Nanobody variants against a Bacteroidales thioredoxin

The target was a thioredoxin from Bacteroidales, a member of a family of small redox proteins. The site spanned a helix, the loop following it, a strand and neighbouring loops.

Target sequence: MPVIHLSEKEFSEKVVNIETISSQWKYKGDKPALIDFFATWCGPCKALSPILEELAEEYKDRIYIYKIDVDKEEKLSEIFGIRTVPTLLFSPLKGDPYMTSGVIPKHELKKKIEEILLK

Starting nanobody (VHH) sequence: QVQLQESGGGLVQPGGSLRLSCAASGFPIRFSGMSWVRQAPGKGLEVVSDIYAASDLTYYADSVRGRFTISRDNAKNTLYLQMNSLKPEDTAVYYCAKTRGPKDPLDFAYRGPGTQVTVSS

Predicted complex (target, then binder):
Amino acid sequence: MPVIHLSEKEFSEKVVNIETISSQWKYKGDKPALIDFFATWCGPCKALSPILEELAEEYKDRIYIYKIDVDKEEKLSEIFGIRTVPTLLFSPLKGDPYMTSGVIPKHELKKKIEEILLK
Amino acid sequence: QVQLQESGGGLVQPGGSLRLSCAASGFPIRFSGMSWVRQAPGKGLEVVSDIYAASDLTYYADSVRGRFTISRDNAKNTLYLQMNSLKPEDTAVYYCAKTRGPKDPLDFAYRGPGTQVTVSS
């Protein structure tokens, strides 16, 4: 399963409907998602990208991995108040999302996927 | 309509404490990254602290780390800044802000009118 880039419209269709702002996270996907907010000018984001491609293959059919370009999708960046890149959003099938910032080693990222998305 | 309103500023002696509040309306702060920024007299804006959407991840400027604590109450839709061990150099107007994006950390989508904090003997 490849890493998929999302537009604002695709985010609303696949993750949560941003036009119906709610205090409850109503994830729409049939598998948990990991979402990478990135920018093309961001060096650490470039370092994270190949790790995400590896994880997309390793977790094929168990999770979705999405990327959002904060310069192209300014409304999404504003909605979530993205201050730094990379920022990772973990969206489980049920319950609240979790966000973290910065590049972490692959083994730590896998640990978060297992703990937040798959358990 | 998005609105941000700060309160809790005032005059305090060095070493003292203050708690700033920011009442937000028009959006749920639970899913929004929020910031406290300040402007000292004759100076530019400085980001003091951030809190990330959907988590307790926070950032502090080096000048306030260990003394200030950002938090929020999602039920009250209110952001807080607890300021301890205040110093004269903390004197500034403090603003509550919603970040527009990561390209420019001082480009805010929304900012309140601010609250004055004065630390003086």

All structures and outcomes described here were computed, and none was measured. Numbering ran sequentially along each chain, not by an antibody scheme. Every swap was made in the binder, on the current lead, which was initially the starting sequence.

(1) Swapping phenylalanine 31 to proline, glycine 33 to alanine and alanine 109 to valine made binding far less likely, by the model. Binder Phe31 had rested against target Ser23, Gln24, Trp25 and Pro97, Gly33 had shared a backbone hydrogen bond with target Phe80, and Ala109 had touched target Glu78. The design could not be placed reliably, and no single swap could be blamed.

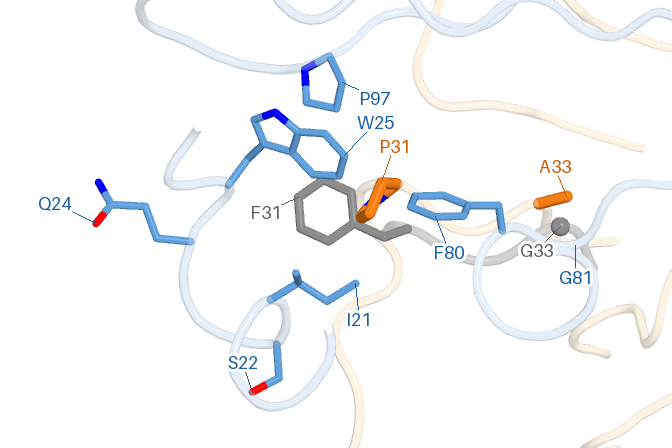
Phenylalanine 31 to proline and glycine 33 to alanine, with old side chains gray, new ones orange and target residues, including Trp25 and Phe80, blue. These views use one predicted model apiece and draw its polar contacts as dashes; the text follows the consensus of the predictions, so the two can differ.

(2) With phenylalanine 31 to tyrosine and glycine 101 to tyrosine, the model judged binding less likely. Binder Gly101 had only grazed target Ser77 and Ile82. A ring there, or an added hydroxyl near target Trp25, may have fitted poorly, but the complex was too uncertain to tell.

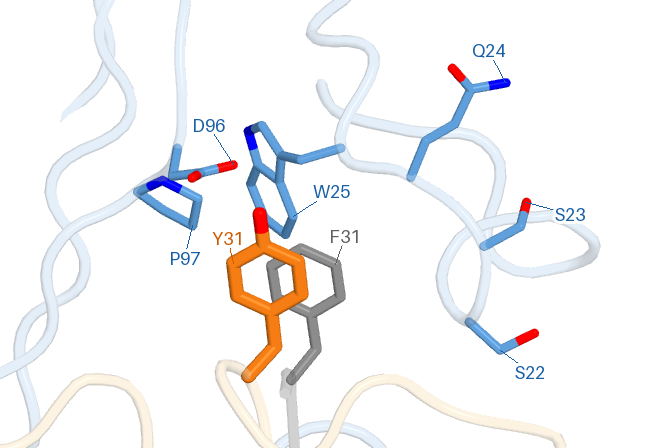
Phenylalanine 31 to tyrosine beside target Ser23, Trp25 and Pro97.

(3) Phenylalanine 31 to aspartate and alanine 109 to tyrosine gave a design predicted to be far less likely to bind. No dependable structure emerged. Charge near the nonpolar rings of target Trp25 and Pro97, or bulk beside target Glu78, could have been responsible.

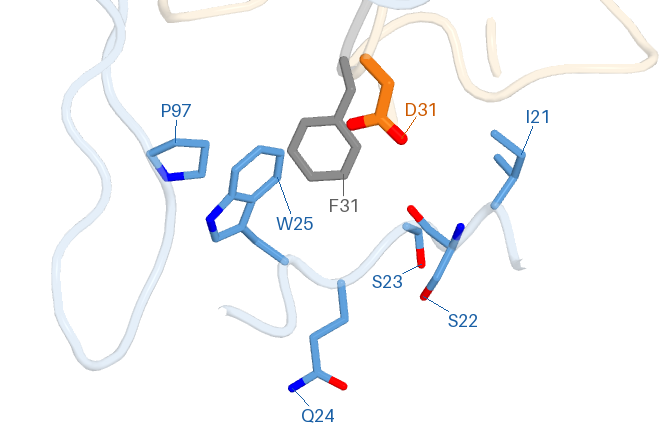
Phenylalanine 31 to aspartate, laid onto the earlier pose, near target Trp25 and Pro97.

(4) Leucine 57 to glutamate made binding more likely, by the model, and this design became the current lead. Leucine had simply leaned on target Thr100. Glutamate kept that contact and added hydrogen bonds to Thr100 and the target Ser101 backbone, suggesting that this polar stretch preferred a hydrogen-bond acceptor.

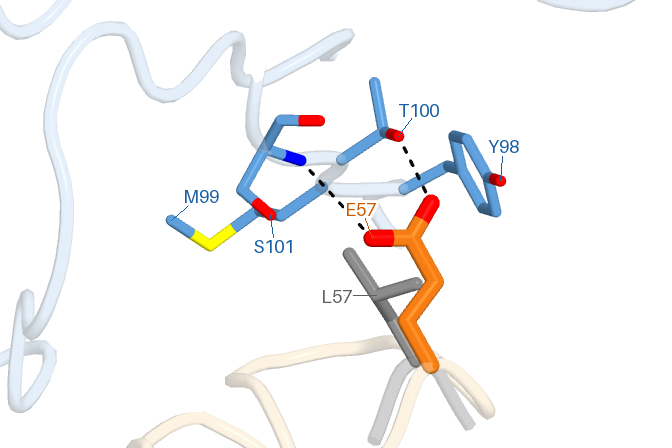
Leucine 57 to glutamate beside target Thr100 and Ser101.

(5) After swaps of phenylalanine 31 to aspartate, glycine 33 to tyrosine and tyrosine 52 to leucine, predicted binding was far less likely. The design lacked the rings that had met target Trp25 and Ser101, and added bulk where the binder backbone had bonded to target Phe80. Without a reliable structure, the cause stayed unresolved.

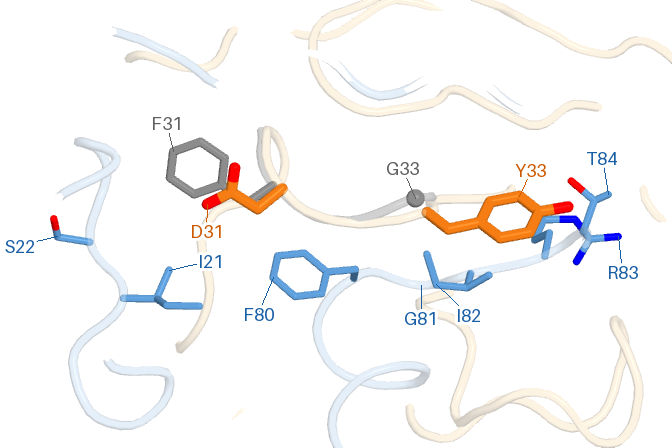
Phenylalanine 31 to aspartate and glycine 33 to tyrosine, laid onto the earlier pose, near target Ile21, Phe80 and Arg83.

(6) Tyrosine 52 to methionine with alanine 54 to isoleucine raised the modelled likelihood of binding, and both were carried forward. Binder Tyr52 had touched target Ser101, whereas methionine lay along Met99, Thr100 and Ser101. Binder Ala54 had met target Met99, whereas isoleucine covered Pro97, Tyr98 and Met99. Broader nonpolar contact between CDR2 and this strand probably helped, though the swaps were not tested separately.

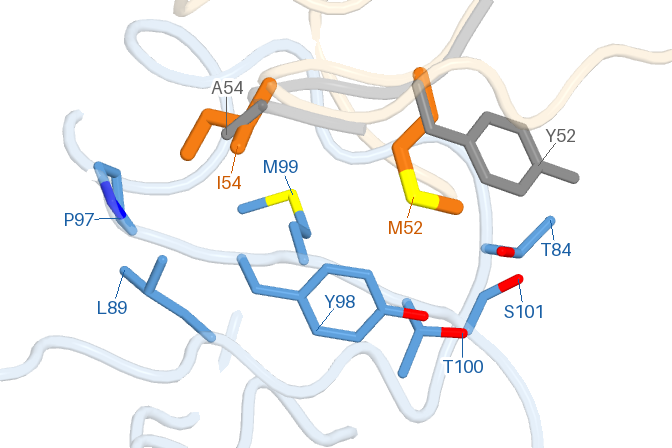
Alanine 54 to isoleucine and tyrosine 52 to methionine along target Pro97 to Ser101.

(7) Serine 32 to leucine left the design far less likely to bind, by the model. Serine had only brushed target Ile79, Phe80 and Gly81. Leucine pressed against Ile79, the backbone bond of binder Gly33 shifted from target Phe80 to Ile79, and binder Ser35 lost its bond to target Arg83. The larger side chain apparently pushed CDR1 out of register.

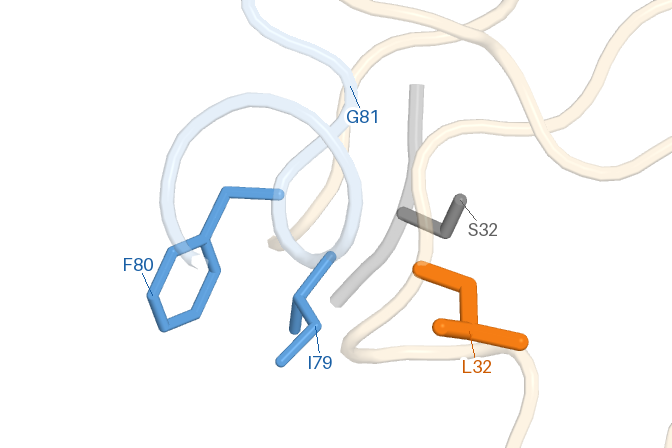
Serine 32 to leucine beside target Ile79, Phe80 and Gly81.

(8) Phenylalanine 31 to isoleucine plus serine 32 to threonine left predicted binding about as likely as before, and neither was kept. Binder Ile31 retained only target Ile21 from the ring's broad footprint. Binder Thr32 hydrogen-bonded to the target Ile79 backbone, while binder Lys98 ceased to. Gains and losses may have cancelled.

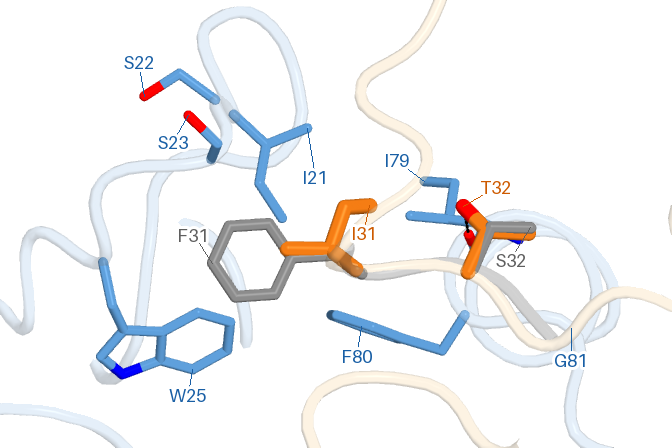
Phenylalanine 31 to isoleucine and serine 32 to threonine near target Ile21, Trp25 and Ile79.

(9) A design combining serine 32 to threonine, isoleucine 54 to leucine and arginine 100 to isoleucine was far less likely to bind in the model. Binder Thr32 gained bonds to the target backbone, but Leu54 missed target Tyr98. Binder Ile100 merely touched target Glu78, without arginine's salt bridge or its backbone bonds to Ser77 and Glu78. That polar loss was a plausible, though not isolated, cause.

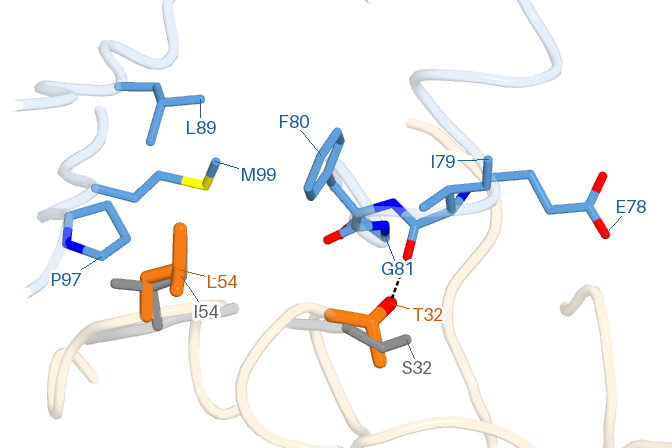
Isoleucine 54 to leucine and serine 32 to threonine near target Ile79, Phe80, Pro97 and Met99.

(10) Proline 102 to isoleucine lowered the predicted likelihood of binding. Proline had nestled among target Trp41, Val70, Thr84 and Val85. Isoleucine reached target Arg83 and made a backbone bond to Ile82 but left Val70, and binder Lys98 lost its bond to target Ile79. Proline's compact ring may have seated CDR3 better.

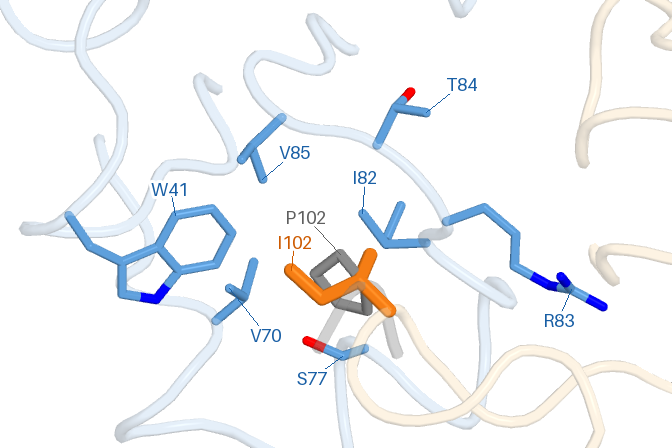
Proline 102 to isoleucine among target Trp41, Val70, Ile82 and Val85.

(11) With threonine 99 to serine, the design was more likely to bind, by the model, and became the current lead. Both residues lay against target Gly81 and Arg83, but serine hydrogen-bonded to the Ile82 backbone instead of Arg83. Binder Pro102 and Phe108 gained contact with target Ile82 and Arg83, respectively. Removing the methyl group perhaps let CDR3 settle, although binder Arg100 lost its bonds to target Glu78 in this structure.

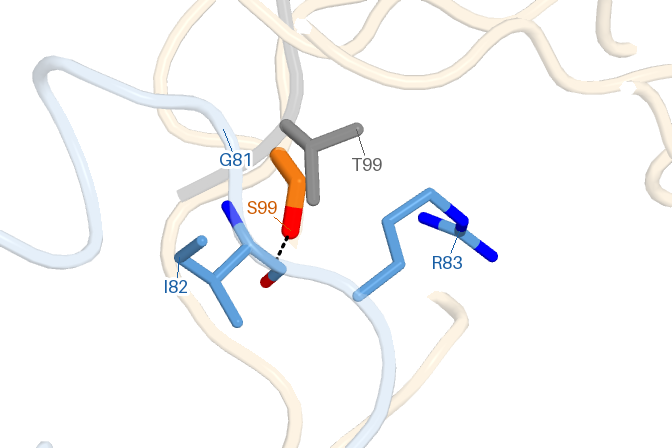
Threonine 99 to serine beside target Gly81, Ile82 and Arg83.

(12) Phenylalanine 31 to leucine, methionine 52 to isoleucine and serine 99 to proline together made predicted binding more likely, and all entered the current lead. Binder Leu31 kept target Ile21, Ser22, Ser23 and Trp25 but not Gln24 or Phe80. Binder Ile52 preserved methionine's contacts, and Pro99 gave up serine's hydrogen bond. Binder Glu57 and Tyr59 picked up bonds to target Ser101. These, or a stiffer CDR3, may have helped, since the swapped residues' own contacts did not explain the gain.

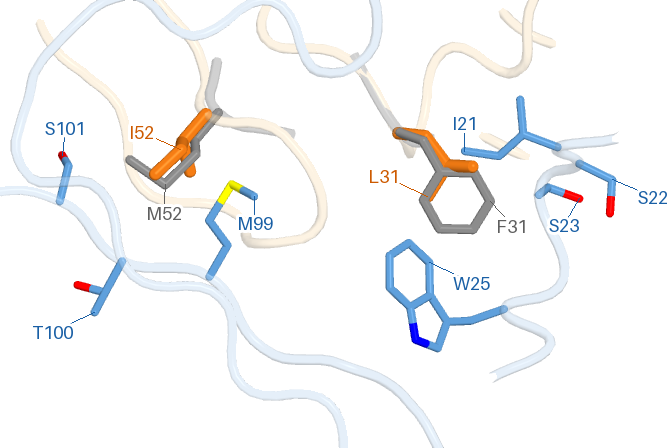
Phenylalanine 31 to leucine and methionine 52 to isoleucine near target Ile21, Trp25, Met99 and Ser101.

(13) On swapping serine 32 to histidine and arginine 100 to leucine, binding became far less likely in the model. Binder His32 bonded to the target Ile79 backbone, but neighbouring Leu31 lost target Ser23 and Trp25. Binder Leu100 only touched target Glu78, with which arginine had again formed a salt bridge in the current lead. Both crowding and lost charge pairing were plausible causes.

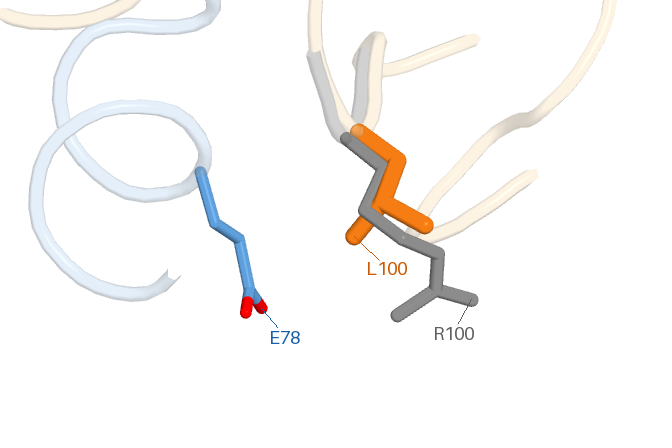
Arginine 100 to leucine beside target Glu78.

(14) Tyrosine 59 to valine made little difference to the modelled likelihood of binding and was not retained. Tyrosine had hydrogen-bonded to target Ser101, whereas valine made no consistent contact, so that bond appeared dispensable.

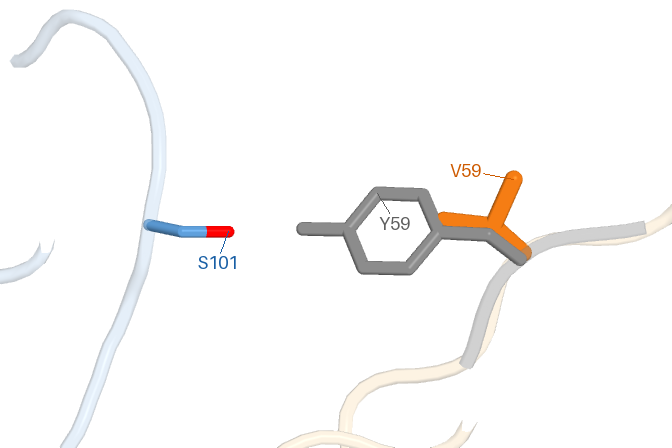
Tyrosine 59 to valine near target Ser101.

(15) Lysine 103 to tryptophan was about neutral for predicted binding, and the current lead stood. Lysine had skimmed target Trp41 and Asp71. Tryptophan lay against Trp41, Val70 and Glu74, but binder Pro102 lost target Ile82, possibly offsetting the added contact.

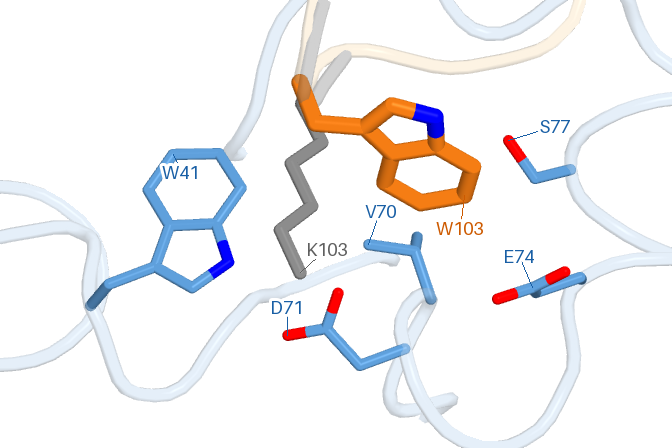
Lysine 103 to tryptophan beside target Trp41, Val70 and Glu74.

(16) Leucine 31 to asparagine, glycine 33 to isoleucine and proline 99 to aspartate made binding far less likely, by the model. No trustworthy arrangement was found. Polar groups replaced nonpolar ones that had faced target Trp25 and Gly81, and isoleucine may have obstructed the backbone's approach to target Phe80.

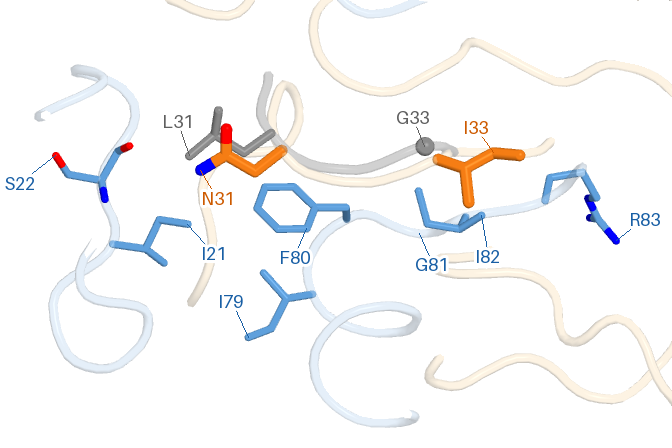
Leucine 31 to asparagine and glycine 33 to isoleucine, laid onto the earlier pose, near target Ile21, Phe80 and Gly81.

(17) Given leucine 31 to phenylalanine, isoleucine 52 to asparagine and isoleucine 54 to leucine, the model found binding less likely. Binder Phe31 traded target Ser22 for Gln24. Binder Asn52 exchanged packing along the strand for a hydrogen bond to target Ser101, and Leu54 again missed target Tyr98. Thinner coverage of the strand probably contributed.

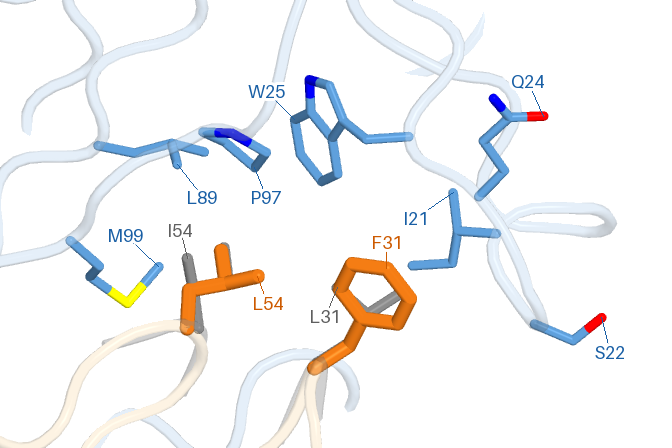
Leucine 31 to phenylalanine and isoleucine 54 to leucine near target Trp25, Pro97 and Met99.

(18) Proline 102 to phenylalanine yielded a design predicted to be less likely to bind. The new residue kept target Trp41 and Val70, reached Arg83 and made a backbone bond to Ile82, but lost Thr84 and Val85. Binder Arg100 also lost its backbone bond to target Ser77. As with isoleucine, extra bulk seemed to unsettle CDR3.

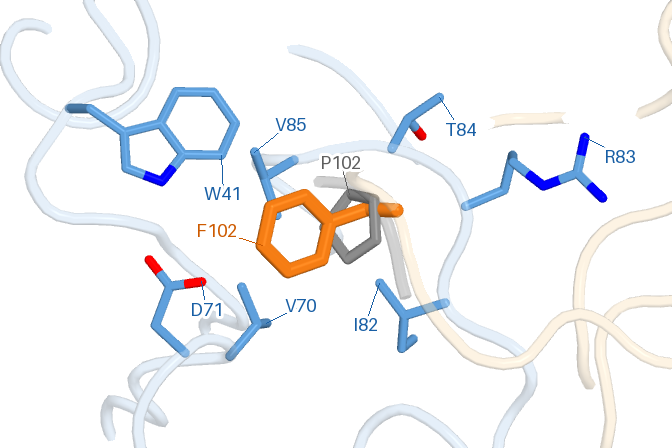
Proline 102 to phenylalanine among target Trp41, Val70, Arg83 and Val85.

(19) Serine 32 to valine, serine 35 to aspartate and proline 99 to tyrosine sharply reduced the modelled likelihood of binding. Binder Val32, like serine, scarcely met the target. Binder Asp35 lost serine's bond to target Arg83 despite its complementary charge, while binder Tyr99 kept proline's contacts and bonded to that arginine. CDR2 contacts with target Ser101 were also lost, suggesting a wider displacement.

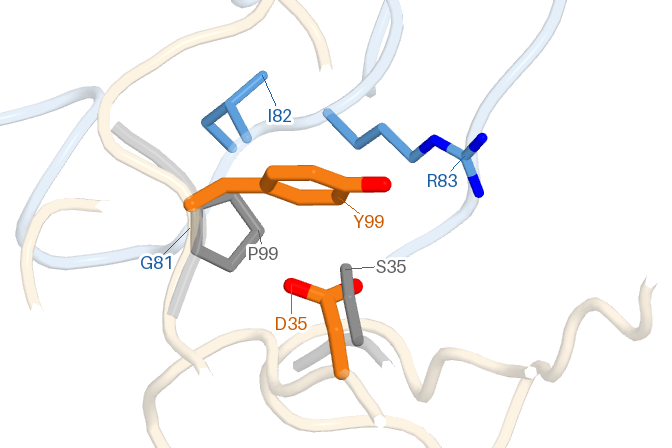
Proline 99 to tyrosine and serine 35 to aspartate beside target Gly81, Ile82 and Arg83.

Design 12 was the best of the series and, by the model, far more likely to bind than the start. It differed from the start by carrying Leu31, Ile52, Ile54, Glu57 and Pro99.

Final sequence: QVQLQESGGGLVQPGGSLRLSCAASGFPIRLSGMSWVRQAPGKGLEVVSDIIAISDETYYADSVRGRFTISRDNAKNTLYLQMNSLKPEDTAVYYCAKPRGPKDPLDFAYRGPGTQVTVSS

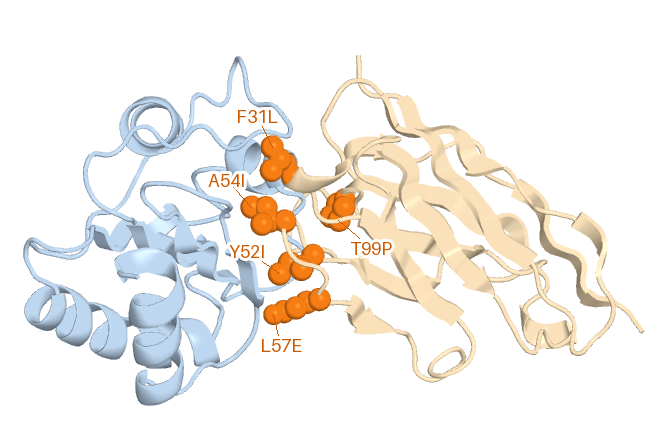
The whole final complex, with the target pale blue, the binder pale orange and side chains that differ from the start as orange spheres.

The predictions favored nonpolar side chains at binder positions 52 and 54 along target Pro97 to Ser101, with glutamate at 57 hydrogen-bonding beside them. In CDR1 they favored a hydrophobic residue at 31 facing target Ile21 and Trp25, a small polar residue at 32, and glycine at 33 against the target Phe80 backbone. Binder Arg30, Asp50 and Arg100 paired with target Asp96, Arg83 and Glu78, respectively, and binder Ser35 also bonded to Arg83. In CDR3, serine or proline suited position 99, and proline suited 102 beside target Trp41. The predictions argued against bulk at 32 or 102. Less conclusively, because these swaps came only in combinations, they argued against aspartate or asparagine at 31 and against replacing Gly33 or Arg100.